Scientist: The target is nitroreductase from Actinoplanes regularis: MDVYNAVWTRQSIRRFTDRPVPREVFERVLTAAANAPSGSNLQPWNVYVVSGDLLTKLKNTVAGRVAAGDSGDDREFANLPPEVRSPYLERMAALGEGLYGSQGVARGDVAGRARIRARNWNCFGAGTALFCYLDRDMPKPRWADVGIYLQTVMLLLRAEGLHSCTQEIWGEYHLSVAEVTAPQPERMLFCGMSIGFADPTVTHPRIRRAPLSETVTFLD

The starting minibinder is: SINLKKIKKSKDGKKFIKIFKEGYRKAVAGDDSADKLFKKAKKLFKSAGMDPDLMPLLLVFQNDPYF

Computed backbone of the complex, before any changes:
Amino acid sequence: MDVYNAVWTRQSIRRFTDRPVPREVFERVLTAAANAPSGSNLQPWNVYVVSGDLLTKLKNTVAGRVAAGDSGDDREFANLPPEVRSPYLERMAALGEGLYGSQGVARGDVAGRARIRARNWNCFGAGTALFCYLDRDMPKPRWADVGIYLQTVMLLLRAEGLHSCTQEIWGEYHLSVAEVTAPQPERMLFCGMSIGFADPTVTHPRIRRAPLSETVTFLD
Amino acid sequence: SINLKKIKKSKDGKKFIKIFKEGYRKAVAGDDSADKLFKKAKKLFKSAGMDPDLMPLLLVFQNDPYF
């Protein structure tokens, strides 16, 4: 698969089959992904690949906390700016209509949206999740390095015929994740990533991007 | 706009957060009382100075930011 096709076909898939992914595929992908650039070659990513009974235990633990009315853990960092304004507000609204509307869930059906959101805790049916950590004292450019690494992973997964969905939502239960990953104390969970084969029997909605002129300015 | 900082600081915003989380839990459990809780949450969201028609977007930004 050429790079453009990997980029064009990469999307956050939220319905996976239960087909297992061989360990050798992850070894190949993650070996190649180590070529992602980083400032001063610091390589600030720390990755834990979780599958099998251990992933099932994590899914059940978090589902049990949610069902018990547990409000989750305090997040270590914010996912959004303190005020969500234009143009980000409109982009979020359009995303919500695409994501939930494609499943017959109207904007006003908040309970329906909540039920779909809860599929995150089952990794959308995936049998493998990747959890990525970095040291808490890493400055902002090293956080960007983690993003570059994760995108490199996602494109390589496309070349293997696989799909993924990144999940910052695991930050709501990062202590439950840590019980499974047992990270060094200085490490903070950046996000999770569900990995697997896309379910071919469902429609996976394509998410619109802003026009080029809204994010790119050419200066001569 | 949705002002998360303002919601977290106000009395009605703090009540909103509590009721919204309870509504979420009930909805996931398949409990029909979730709809009444979300109607209460919508009123509190408005009282906290937010446009009540924007409340459903809170489930978008808590879903997954990478697309």

Colleague: All structures and outcomes here come from computation, not experimental measurement.

Scientist: What does p.Arg25Met + p.Phe67Trp do to the binder?

Colleague: It is far superior by the score and becomes the running best. Arg25 touched only the target's Gly69, while Met25 also reaches Val66 and Ser71. Neither side chain at binder position 67 makes steady contact. The wider packing may help, but the changes aren't tested separately.

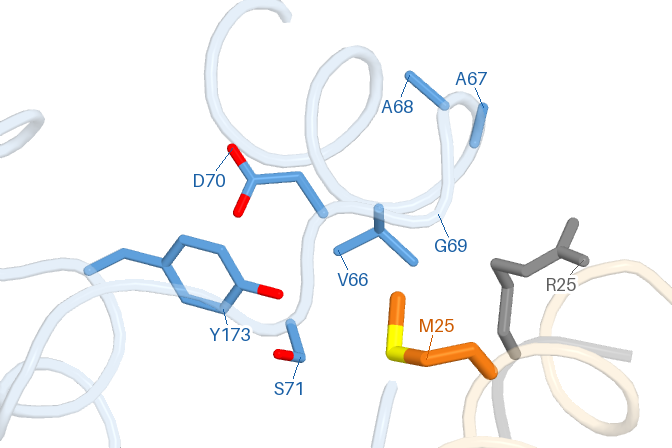
The p.Arg25Met change near target Val66, Gly69 and Ser71, with the old side chain gray, the new one orange and target residues blue. Dashes in these pictures mark polar contacts in a single prediction; the text follows the consensus of the predictions, so the two can differ.

Scientist: And p.Met25Arg + p.Phe38Val?

Colleague: That is predicted to destabilize the complex greatly. Arg25 hydrogen-bonds to the target's Gly69 backbone but gives up Val66. Phe38 covered target Val110 and Ala111, whereas the smaller valine reaches only Val110, so lost nonpolar contact may contribute.

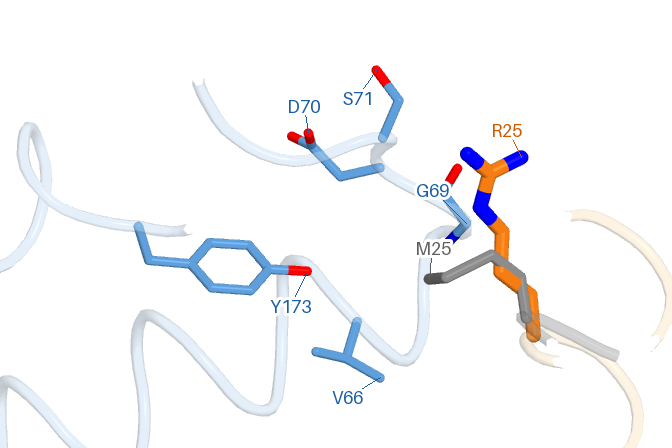
The p.Met25Arg change beside target Val66, Gly69 and Ser71.

Scientist: How does p.Leu59Arg + p.Asp64Ser fare?

Colleague: By the score, it is far inferior. Leu59 lay against target Val110, Arg113, Ala114 and Arg117; Arg59 touches only Tyr100, and the binder shifts. A positive charge probably suits those arginine neighbors poorly. Ser64 also forfeits the aspartate's salt bridge to target Arg75.

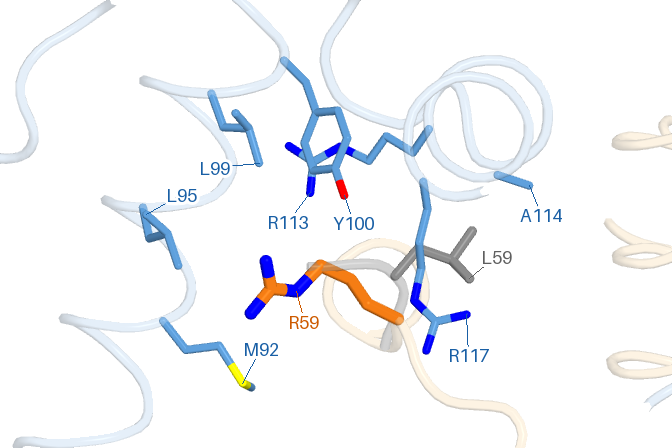
The p.Leu59Arg change among target Tyr100, Arg113, Ala114 and Arg117.

Scientist: What about p.Phe38Ile + p.Leu59Trp?

Colleague: Strong destabilization is predicted. Ile38 keeps the phenylalanine's partners, but Trp59 retains only target Arg117 from the leucine's, and the pose moves. The large ring may not fit there.

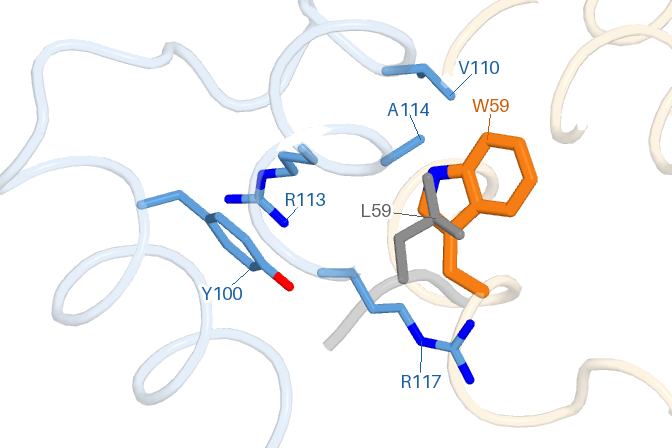
The p.Leu59Trp change near target Val110, Arg113, Ala114 and Arg117.

Scientist: What happens with p.Ile2Val + p.Asp53Ala?

Colleague: The variant is far inferior to the running best by the score. Val2 preserves the backbone hydrogen bond with target Val84 but, being a carbon shorter, misses Leu89. Ala53 loses the aspartate's backbone hydrogen bond to target Arg107. Either loss could matter.

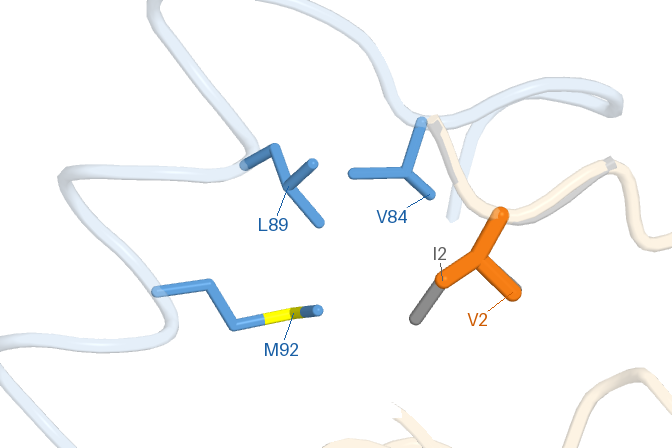
The p.Ile2Val change beside target Val84 and Leu89.

Scientist: And p.Leu59Met + p.Pro65Gln?

Colleague: This pair is predicted to destabilize the complex. Met59 keeps the leucine's contacts, while binder position 65 trades target Arg117 for Asp74. The binder's Phe61 also leaves target Arg14 and Leu99. Removing the rigid proline might loosen this region.

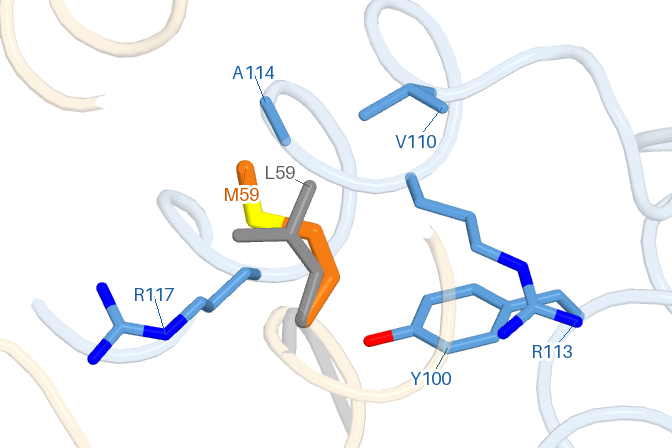
The p.Leu59Met change amid target Tyr100, Val110, Arg113 and Arg117.

Scientist: Where does p.Leu57Tyr + p.Phe61Ile land?

Colleague: It is inferior by the score. Tyr57 gains a hydrogen bond to target Arg107 but abandons Leu89 and Met92. Ile61 holds target Arg14 and Leu99, losing the ring's contacts with Tyr100, Ile116 and Arg117. The new bond apparently cannot repay the lost packing.

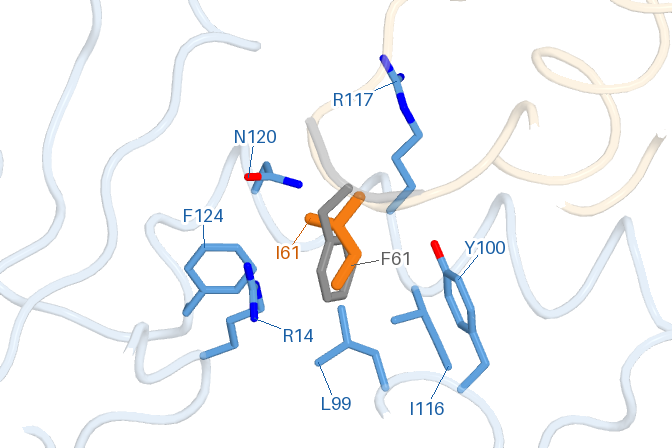
The p.Phe61Ile change near target Arg14, Leu99, Tyr100 and Ile116.

Scientist: What of p.Ile2Val + p.Phe38Tyr?

Colleague: The complex is predicted to be much less stable. Val2 again misses target Leu89. Tyr38 still meets target Val110 and Ala111, though its hydroxyl may suit that nonpolar patch poorly.

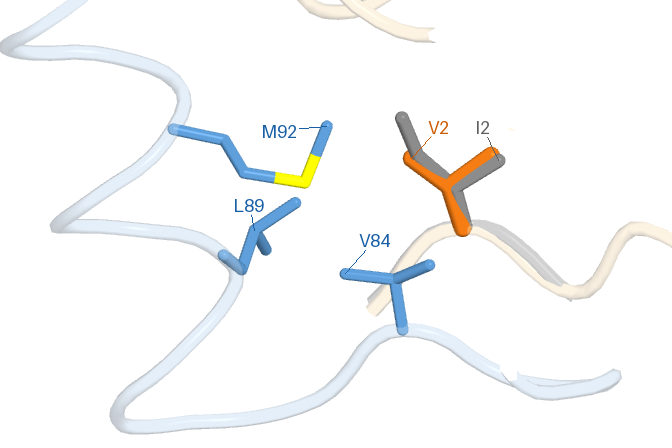
The p.Ile2Val change with target Val84, Leu89 and Met92.

Scientist: And p.Ile2Ala + p.Leu57Tyr?

Colleague: Far inferior by the score. The binder cannot be placed reliably, so its new contacts are unknown. Both original side chains touched target Leu89, suggesting that this hydrophobic spot helps anchor the binder.

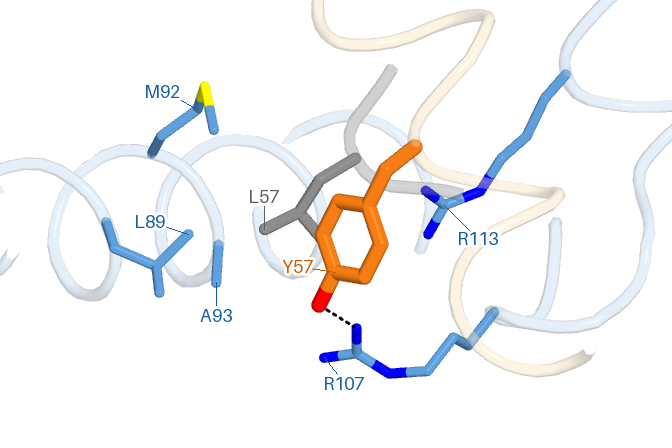
The p.Leu57Tyr change near target Leu89, Met92 and Ala93.

Scientist: What does p.Ile2Lys + p.Lys5Phe give?

Colleague: A large predicted destabilization. Charged Lys2 holds neither target Val84 nor Leu89. Phe5 settles against target Leu80, Pro82 and Val84, but the backbone bond Lys5 made with Pro82 disappears. The binder's N-terminus seems to lose its backbone pairing.

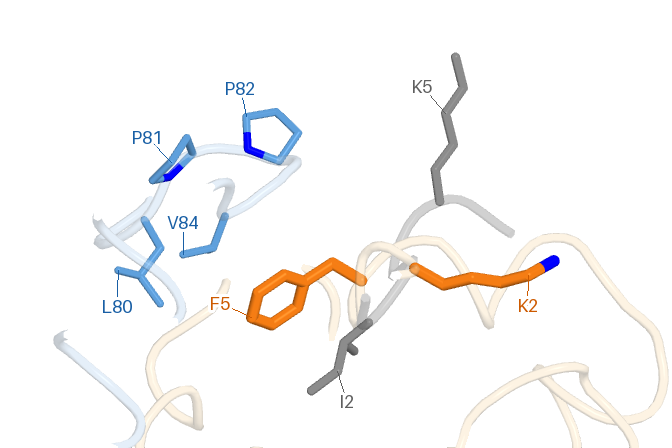
The p.Lys5Phe and p.Ile2Lys changes near target Leu80, Pro82 and Val84, with the old binder laid onto the new pose.

Scientist: How about p.Met25Arg + p.Val60Pro?

Colleague: It is predicted to stabilize the complex and becomes the running best, carrying Trp67 forward. Arg25 gives up target Val66 and Ser71, touches Asp70 and hydrogen-bonds to the Gly69 backbone. Val60 rested on target Met92 and Leu95; Pro60 instead meets Leu80 and bonds through its backbone to Asn79. The pose shifts, and binder Tyr24 gains a hydrogen bond to target Glu172. Proline may reshape the end of its helix, though its effect isn't isolated.

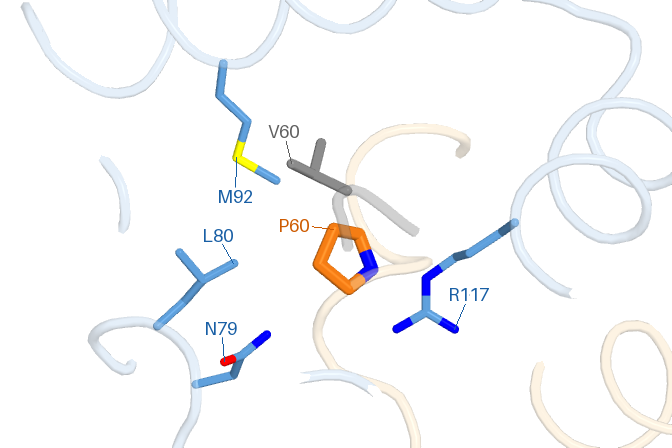
The p.Val60Pro change near target Asn79, Leu80 and Met92, with the old binder laid onto the new pose.

Scientist: What comes of p.Asn3Leu + p.Gln62Ile?

Colleague: By the score, the result is far inferior. Leu3 touches target Glu83 as the asparagine did. Ile62 loses the glutamine's backbone hydrogen bond to target Arg75 and only grazes Arg117 and Glu172, charged neighbors that probably offer a hydrophobic side chain little.

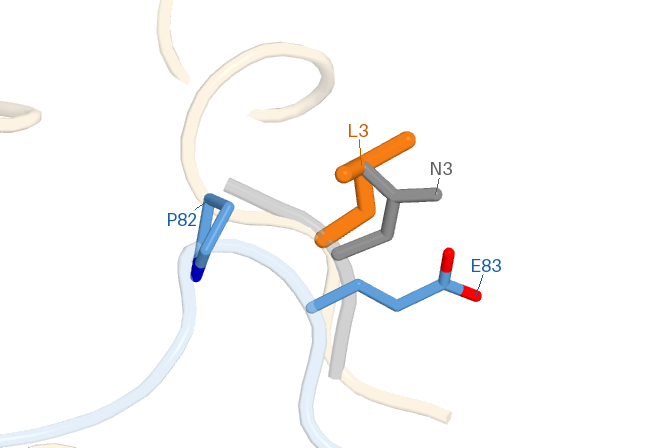
The p.Asn3Leu change beside target Pro82 and Glu83.

Scientist: And p.Tyr24Gln + p.Gln62Leu?

Colleague: These are predicted to destabilize the complex substantially. Tyr24 lay against target Ala114 and hydrogen-bonded to Arg117 and Glu172; the shorter glutamine hardly reaches the target. Leu62 loses the bond to target Arg75 and finds no steady partner.

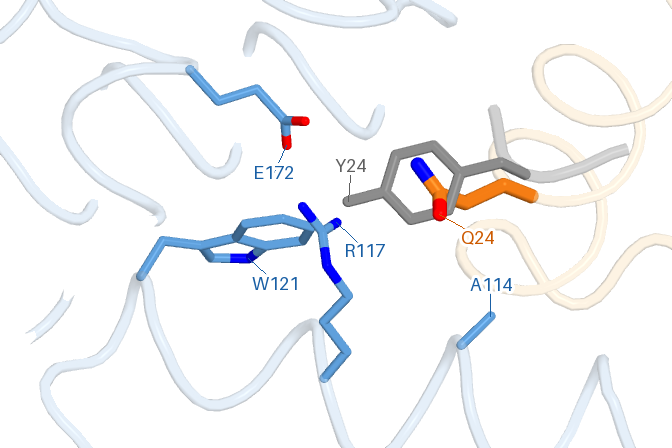
The p.Tyr24Gln change near target Ala114, Arg117 and Glu172.

Scientist: What about p.Leu4Val + p.Pro65Ser?

Colleague: That variant is far inferior by the score, and no reliable pose emerges. Leu4 had packed and backbone-bonded with target Pro82, and Pro65 sat against Phe77 and Ala78. A shorter side chain and a more flexible loop could weaken both holds.

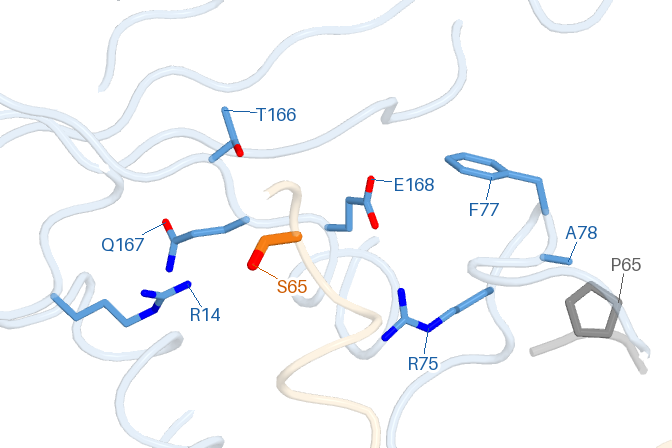
The p.Pro65Ser change near target Phe77 and Ala78, with the variant laid onto the earlier design's pose.

Scientist: And p.Ser1Tyr + p.Tyr66Met?

Colleague: Destabilization is predicted. Tyr1 touches target Glu83 and Arg85 but lacks the serine's hydrogen bond to Glu83. Met66 loses the ring's contacts with target Ala78 and Pro82, plausibly adding to the cost.

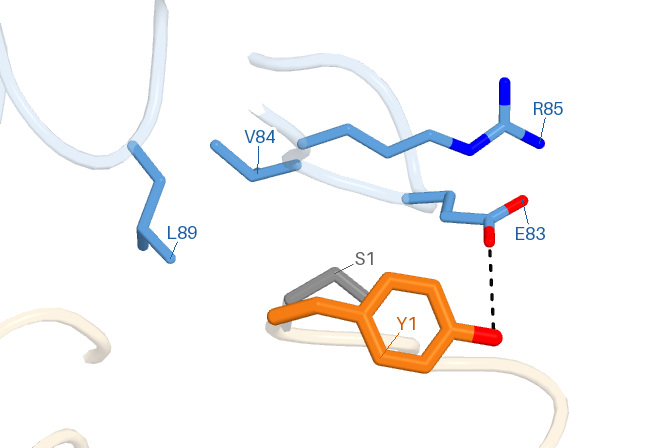
The p.Ser1Tyr change beside target Glu83 and Arg85.

Scientist: Which design is best overall?

Colleague: The starting binder with p.Val60Pro + p.Phe67Trp, position 25 having returned to arginine. It is far superior to the start by the score, with a confidently predicted interface: SINLKKIKKSKDGKKFIKIFKEGYRKAVAGDDSADKLFKKAKKLFKSAGMDPDLMPLLLPFQNDPYW

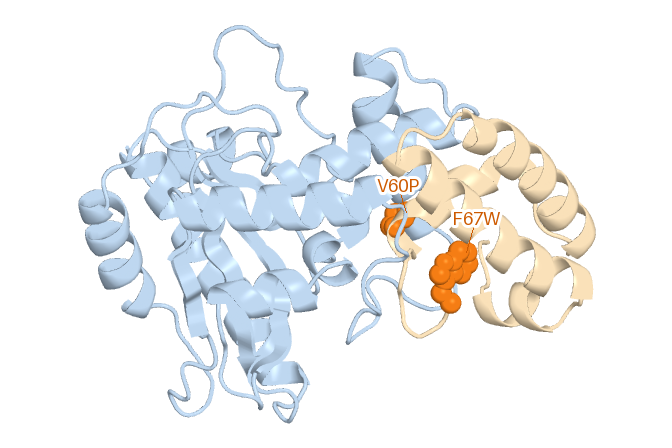
The final complex, with the target pale blue, the binder pale orange and side chains differing from the start as orange spheres.

Scientist: What does this target want from a binder?

Colleague: Allowing that the changes came in pairs, the predictions favor well-fitted nonpolar side chains: binder Ile2 on target Leu89, Leu57 on Met92 and Ala93, and Phe38 and Leu59 around Val110. They favor an N-terminus whose backbone pairs with target Pro82 and Val84, and a binder Tyr24 long enough to hydrogen-bond with target Arg117 and Glu172.

Along the target's Arg75 to Pro82 loop, they favor the binder's rigid Pro60 and Pro65, polar Gln62, acidic Asp64 and aromatic Tyr66. They argue against shrinking or charging binder position 2, replacing Phe38, adding bulk or positive charge at 59, and making 62 hydrophobic.